Client: The target is leucine-rich repeat-containing protein 40, from Rhabditida; the sequence shown may be one domain of it.

Target sequence: MSTGVLPFVKGIDFSYNDFSGDRFPVEVEQMTQMTWLKLNHACLERVPDELSRLTNLEHLQMTCNTLSSVHGELSDLPRLRSVIVRHNQIKTSGIPTDIFRMKDLTIIDFSHNTLREVPPNLEYAKCAIVLNLSHNNIENIPNAVFSNLIDLLYLDLSNNKLEMLPPQIRRLTTLQVLRLSNNPLHHFQLKQLPSMKALRVLHMRNTSRTLENIPPTLDDLDNLQDVDFSHNNLPEVPDCLYKLKKLRKLDISHNQVFYLTSYFRCSC

Starting nanobody sequence: QVQLVESGGGLVQAGGSLRLSCAASGSIAGKLIMGWYRQAPGKQRELVAAIFGDGSITYADSVKGRFTLSRDNAKNTVYLQMNSLKPEDTAVYYCNVLSDWAYWGQGTQVTVSS

Residues are numbered sequentially along each chain. Everything said here about binding comes from computed structure predictions, not from measurements.

Client: Trial 1 makes two substitutions in the third CDR loop: asparagine in place of Asp100 and phenylalanine in place of Tyr103. Asp100 lightly touches the target's Gln61, Ile84 and Ile107, and Tyr103 grazes its His59. What happens?

Consultant: The double variant ranks far lower, so the parent sequence stays as it is. Neither new side chain is placed with confidence, so there are no new contacts to read. Asparagine removes a negative charge and phenylalanine a hydroxyl, but the trial can't say which loss matters.

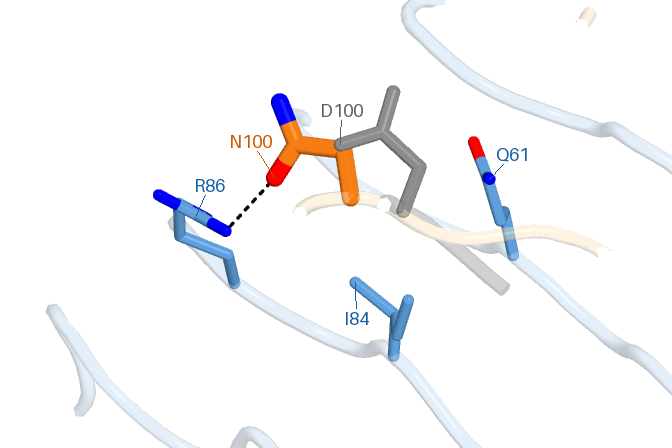
Asparagine in place of Asp100, with the target's Gln61, Ile84 and Arg86. Each close-up shows one of several predicted models, with close polar atoms joined by dashes; the text goes by what most predictions agree on, which may be fewer bonds.

Client: Trial 2 puts glycine in place of Ser56, in the second CDR loop, and isoleucine in place of Leu98, in the third. Ser56 hydrogen-bonds to the target's Arg200 and packs against it; Leu98 packs on Thr106, Ile107 and Ile129. How does the pair rank?

Consultant: It ranks higher, and both substitutions are carried into the parent sequence. Gly56 only grazes Arg200 and Gln225, while Ile98 keeps all of the leucine's contacts and adds Val130. Elsewhere, the binder's Leu47 now packs on Leu153, and the backbone of Ala102 hydrogen-bonds to Ser82. Isoleucine probably suits this greasy patch, but the gain belongs to the pair.

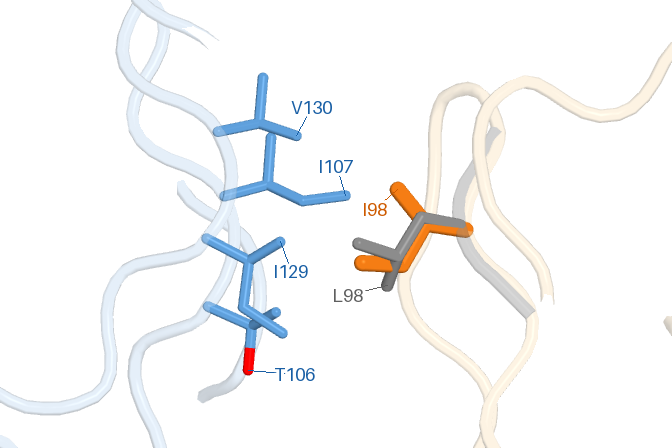
Isoleucine in place of Leu98, with the target's Thr106, Ile107, Ile129 and Val130.

Client: Trial 3 combines isoleucine in place of Phe52, in the second CDR loop, with asparagine in place of Asp100. Phe52 packs on the target's Leu153, Gln176 and Arg200; Asp100 makes light contact with Gln61, Ile84, Arg86 and Ile107. Does the ranking move?

Consultant: Hardly: predicted affinity is about level, and the parent sequence is kept. Ile52 still covers Leu153 and Gln176 but trades Arg200 for Val177, while Asn100 touches only Gln61 and Ile84. The binder's Arg45 also switches its salt bridge from the target's Asp151 to the target's Asp104. Isoleucine is still hydrophobic, which may be why little is lost, though the two effects can't be separated.

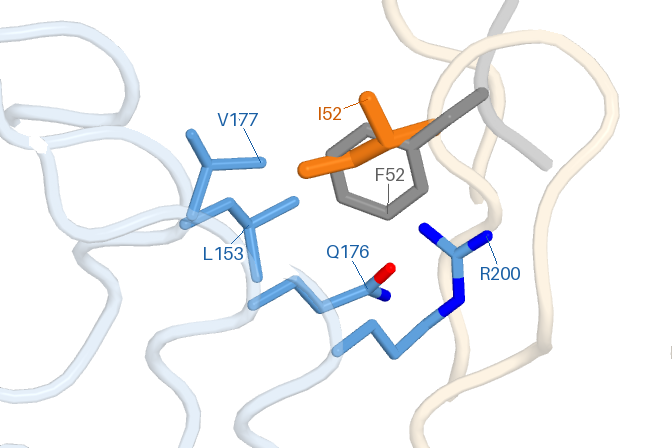
Isoleucine in place of Phe52, with the target's Leu153, Gln176, Val177 and Arg200.

Client: Trial 4 returns to position 52 with aspartate in place of Phe52, swapping the ring that packs on Leu153, Gln176 and Arg200 for a short acid. What is the result?

Consultant: Predicted affinity decreases, and the parent sequence stands. Asp52 forms a salt bridge with the target's Arg200, but the binder's Asp54 loses the one it had there. The likely reason is that one charge pair merely replaces another, while the packing on Leu153 and Gln176 is gone.

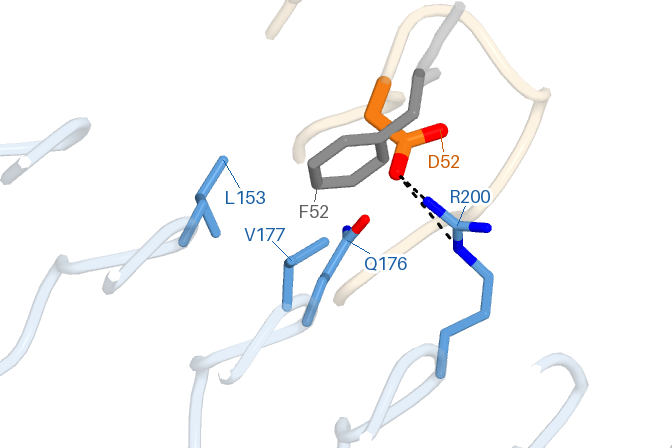
Aspartate in place of Phe52, with the target's Leu153, Gln176, Val177 and Arg200.

Client: Trial 5 places serine at position 57 of the second CDR loop, in place of Ile57, which has no steady contact with the target. Does that matter?

Consultant: Not noticeably. The variant ranks about the same, and Ile57 is retained. Ser57 just grazes Arg200, and a side chain with so little to do at the interface presumably has little to lose.

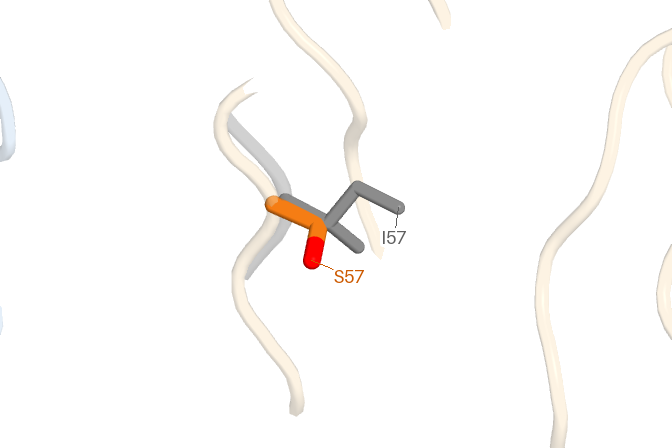
Serine in place of Ile57, with no target residue close enough to be drawn.

Client: Trial 6 puts aspartate in place of Gly56 and glutamate in place of Asn96, in the third CDR loop. Gly56 lightly touches the target's Arg200 and Gln225, and Asn96 lightly touches Ile129. Do the added charges pay?

Consultant: The pair ranks lower, so neither is kept. Asp56 does pack on Arg200, form a salt bridge with it and hydrogen-bond to Gln225, while Glu96 grazes Thr106 and Ile129. Meanwhile Arg45 gives up its salt bridge with the target's Asp151 for a hydrogen bond to Thr106. That lost charge pair may offset the new one, but the trial doesn't show which substitution is responsible.

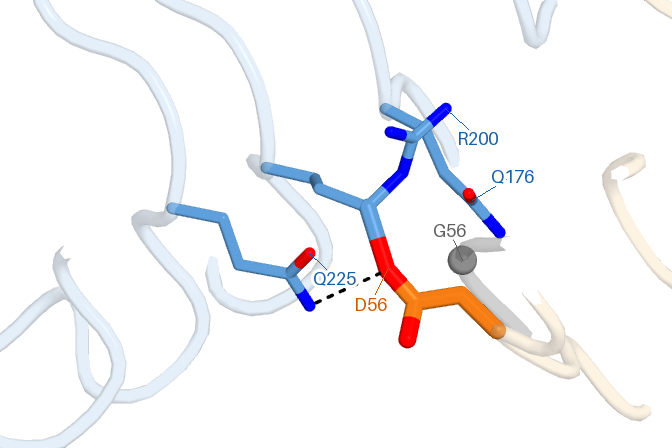
Aspartate in place of Gly56, with the target's Gln176, Arg200 and Gln225.

Client: Trial 7 tests glutamine in place of Gly56 on its own. It is longer and polar but uncharged, where glycine only brushes Arg200 and Gln225. Where does it land?

Consultant: Below the parent sequence, which keeps its glycine. Gln56 packs on both Arg200 and Gln225 and hydrogen-bonds to Gln225, so it gains contacts yet ranks lower. The contacts don't explain this; perhaps the larger side chain costs more than it returns.

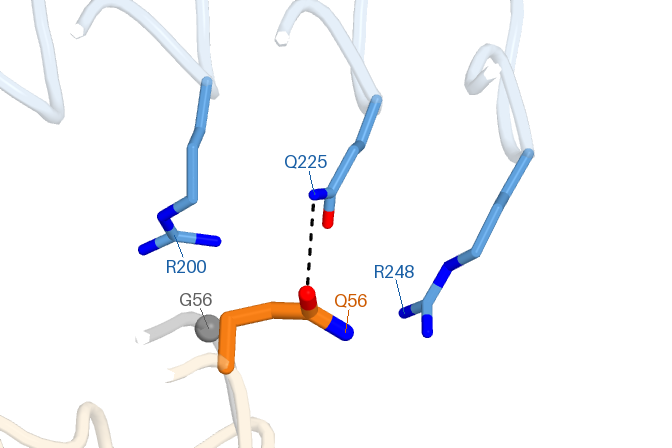
Glutamine in place of Gly56, with the target's Arg200, Gln225 and Arg248.

Client: Trial 8 puts tryptophan in place of Phe52, which packs on Leu153, Gln176 and Arg200. What does a bigger aromatic do?

Consultant: Predicted affinity increases, and Trp52 joins the parent sequence. It holds all three of phenylalanine's contacts, adds packing on Tyr154 and Val177, and hydrogen-bonds to Gln176. The backbone hydrogen bond from Ala102 to Ser82 disappears. The larger ring system probably helps by covering more of the surface.

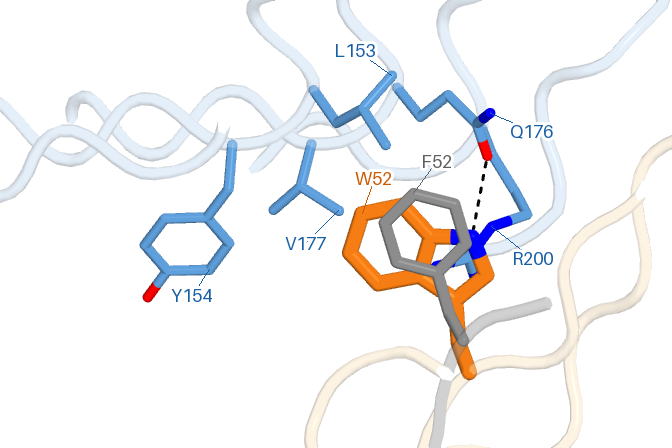
Tryptophan in place of Phe52, with the target's Leu153, Tyr154, Gln176, Val177 and Arg200.

Client: Trial 9 replaces a different aromatic, with glutamine in place of Trp101 in the third CDR loop. Trp101 packs on the target's Trp36, Lys38, His59 and Gln61. How does it fare?

Consultant: It ranks lower, and Trp101 stays. Gln101 packs on His59 alone. Asp100 gains packing on Ile84 and a salt bridge with Arg86, apparently without making up the difference. A smaller, polar side chain likely can't replace the tryptophan's broad aromatic contact.

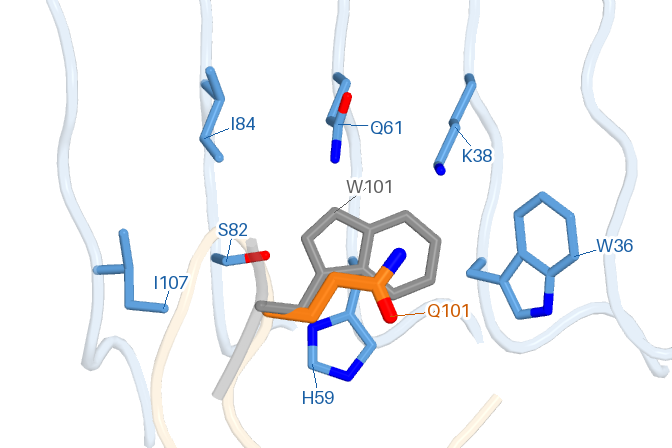
Glutamine in place of Trp101, with the target's Trp36, Lys38, His59, Gln61, Ser82, Ile84 and Ile107.

Client: Trial 10 makes two substitutions in the second CDR loop: glutamate in place of Trp52 and serine in place of Thr58. Trp52 packs on Leu153, Tyr154, Gln176, Val177 and Arg200 and hydrogen-bonds to Gln176; Thr58 also packs on and hydrogen-bonds to Gln176. What do the predictions say?

Consultant: Predicted affinity decreases sharply, and the parent sequence is unchanged. Neither replacement has a reliable position in the model. Losing the large aromatic at 52 is a plausible cause, but the serine came with it, so the blame can't be divided.

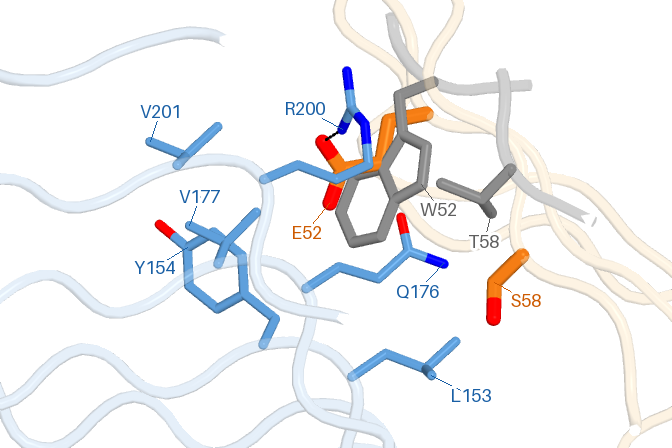
Glutamate in place of Trp52 and serine in place of Thr58, with the target's Leu153, Tyr154, Gln176, Val177, Arg200 and Val201.

Client: Trial 11 puts histidine in place of Trp52, keeping an aromatic ring but a smaller, more polar one, where tryptophan spans Leu153 through Arg200. Is that enough?

Consultant: No, it ranks far lower, and Trp52 remains. His52 packs on Gln176 and Arg200 and hydrogen-bonds to Arg200, but no longer reaches Leu153, Tyr154 or Val177. Leu47 also leaves Leu153 and packs on Thr174 instead. The lost hydrophobic cover is the likely reason.

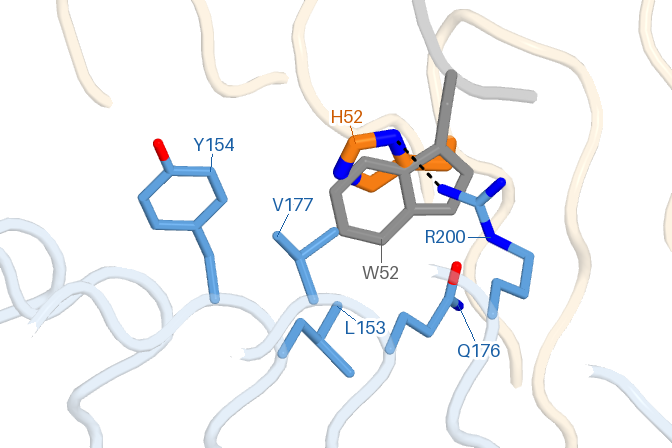
Histidine in place of Trp52, with the target's Leu153, Tyr154, Gln176, Val177 and Arg200.

Client: Trial 12 tries asparagine in place of Gly56, which still only grazes Arg200 and Gln225. Does a shorter amide do better here?

Consultant: It ranks lower than the parent sequence, so glycine holds. Asn56 packs on Arg200 and hydrogen-bonds to Gln225, while Leu47 loses its packing on Leu153. That loss may contribute, but the local contacts alone would not foretell the drop.

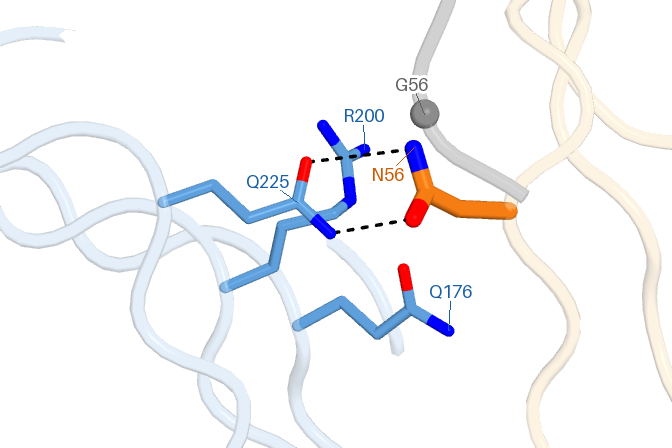
Asparagine in place of Gly56, with the target's Gln176, Arg200 and Gln225.

Client: Trial 13 puts tyrosine in place of Asp54, the second-loop acid that forms a salt bridge with the target's Arg200. What follows?

Consultant: A large fall in the ranking, and Asp54 is kept. Tyr54 finds no steady contact. Trp52 loses its hydrogen bond to Gln176 and its packing on Arg200, and Arg45 pairs with the target's Asp104. Removing the negative charge that faces Arg200 is the likely root of it.

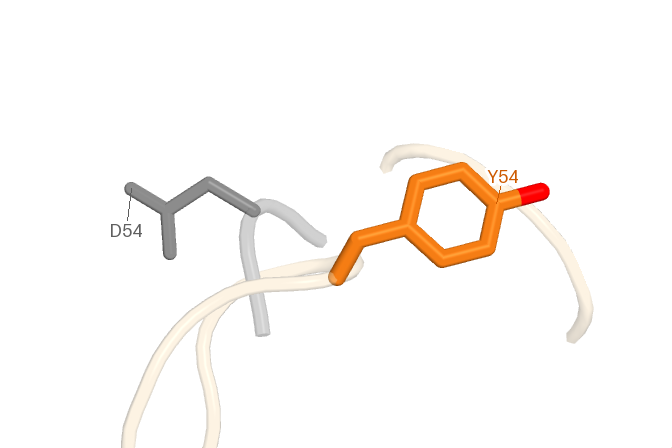
Tyrosine in place of Asp54, with the old binder laid onto the new pose and no target residue close enough to be drawn.

Client: Trial 14 puts leucine in place of Ala102, in the third CDR loop, where the small alanine packs on Thr106 and Ile107. Does more hydrophobic bulk help?

Consultant: Predicted affinity decreases by a wide margin, and alanine stays. Leu102 has no dependable placement. Since both residues are hydrophobic, size is the likelier problem.

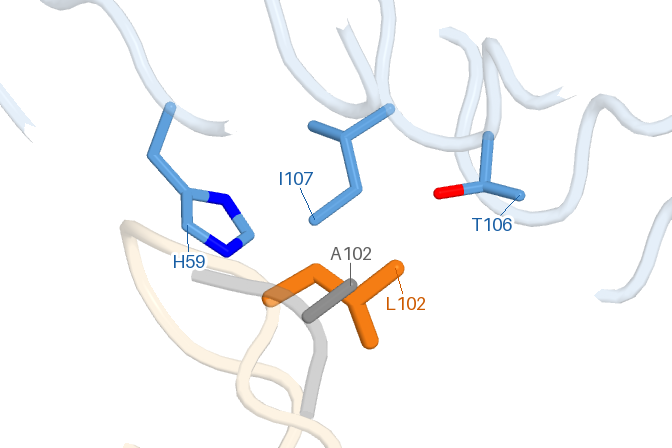
Leucine in place of Ala102, with the target's His59, Thr106 and Ile107.

Client: Trial 15 puts alanine in place of Met34, in the first CDR loop. Met34 makes no steady contact with the target. Can it matter?

Consultant: It can: the variant ranks higher, and Ala34 enters the parent sequence. Alanine doesn't touch the target either. Instead, Asp100 gains a salt bridge with Arg86, while Trp101 gives up its packing on Gln61. The benefit must be indirect, and the contacts only hint at how it arises.

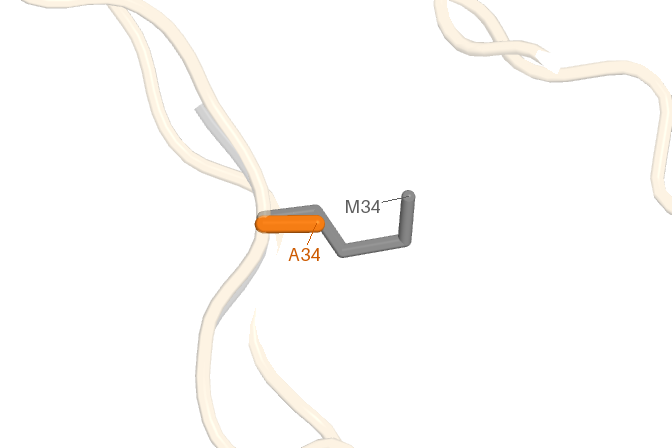
Alanine in place of Met34, with no target residue close enough to be drawn.

Client: Trial 16 puts glutamate in place of Asp100, which now packs on Ile84 and forms a salt bridge with Arg86. The charge is the same and the side chain longer. What changes?

Consultant: It ranks lower, and Asp100 is retained. Glu100 forms its salt bridge with Lys38 instead and hydrogen-bonds to Gln61. Gln1, Ile98 and Trp101 even gain packing. The extra length seems to redirect the charge, though the contacts don't show why that should cost affinity in the prediction.

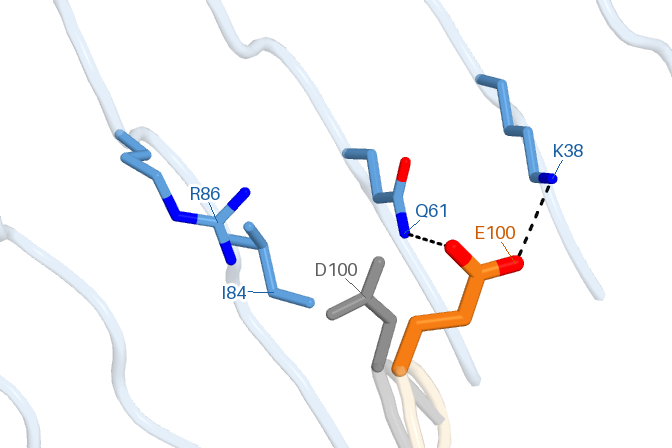
Glutamate in place of Asp100, with the target's Lys38, Gln61, Ile84 and Arg86.

Client: Trial 17 repeats glutamate in place of Asp100 and adds asparagine in place of Gly53, a second-loop residue with no steady target contact. Does the company change the verdict?

Consultant: No, the pair also ranks lower, and the parent sequence is untouched. Asn53 makes no steady contact, and Glu100 again pairs with Lys38 and Gln61. Leu32 loses its packing on Tyr154. Glutamate alone already ranks lower, so asparagine shows no sign of a rescue, but its own effect stays unknown.

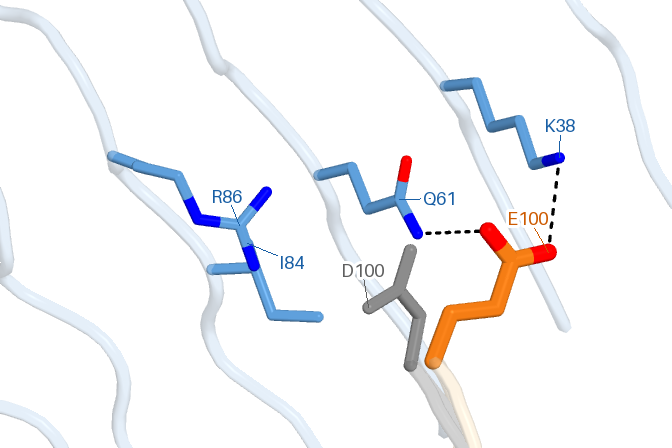
Glutamate in place of Asp100, alongside asparagine in place of Gly53, with the target's Lys38, Gln61, Ile84 and Arg86.

Client: Which sequence is the overall best?

Consultant: The parent sequence as it stands after trial 15, with Ala34, Trp52, Gly56 and Ile98. It ranks far higher than the start, and its interface is predicted with confidence.

Best sequence: QVQLVESGGGLVQAGGSLRLSCAASGSIAGKLIAGWYRQAPGKQRELVAAIWGDGGITYADSVKGRFTLSRDNAKNTVYLQMNSLKPEDTAVYYCNVISDWAYWGQGTQVTVSS

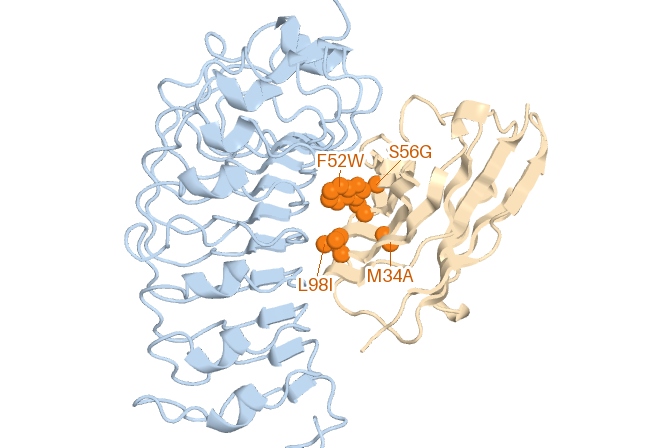
The whole final complex, target pale blue and binder pale orange, with the side chains that differ from the start as orange spheres.

Client: So what does this target want from a binder?

Consultant: The predictions favor a large aromatic at position 52, over Leu153, Tyr154, Gln176, Val177 and Arg200. Tryptophan outranks phenylalanine, while aspartate and histidine fall short, as does glutamate in its pairing with serine at 58. Position 54 needs its acid opposite Arg200. Position 56 favors glycine: glutamine and asparagine rank lower despite added contacts, as does aspartate alongside a second substitution.

In the third loop, Trp101 should keep its broad packing on Trp36, Lys38 and His59, and position 102 should stay small. Aspartate is preferred to glutamate at 100; asparagine there is unresolved, having been tried only in pairs with differing results. Isoleucine at 98 fits the hydrophobic patch, but its benefit was never isolated from glycine at 56. Away from the contacts, alanine at 34 helps, and position 57 tolerates change.

Above all, avoid trading hydrophobic cover at 52 or 101 for polarity, and don't take a new hydrogen bond or salt bridge as proof of improvement. Several variants here gain one and still rank lower.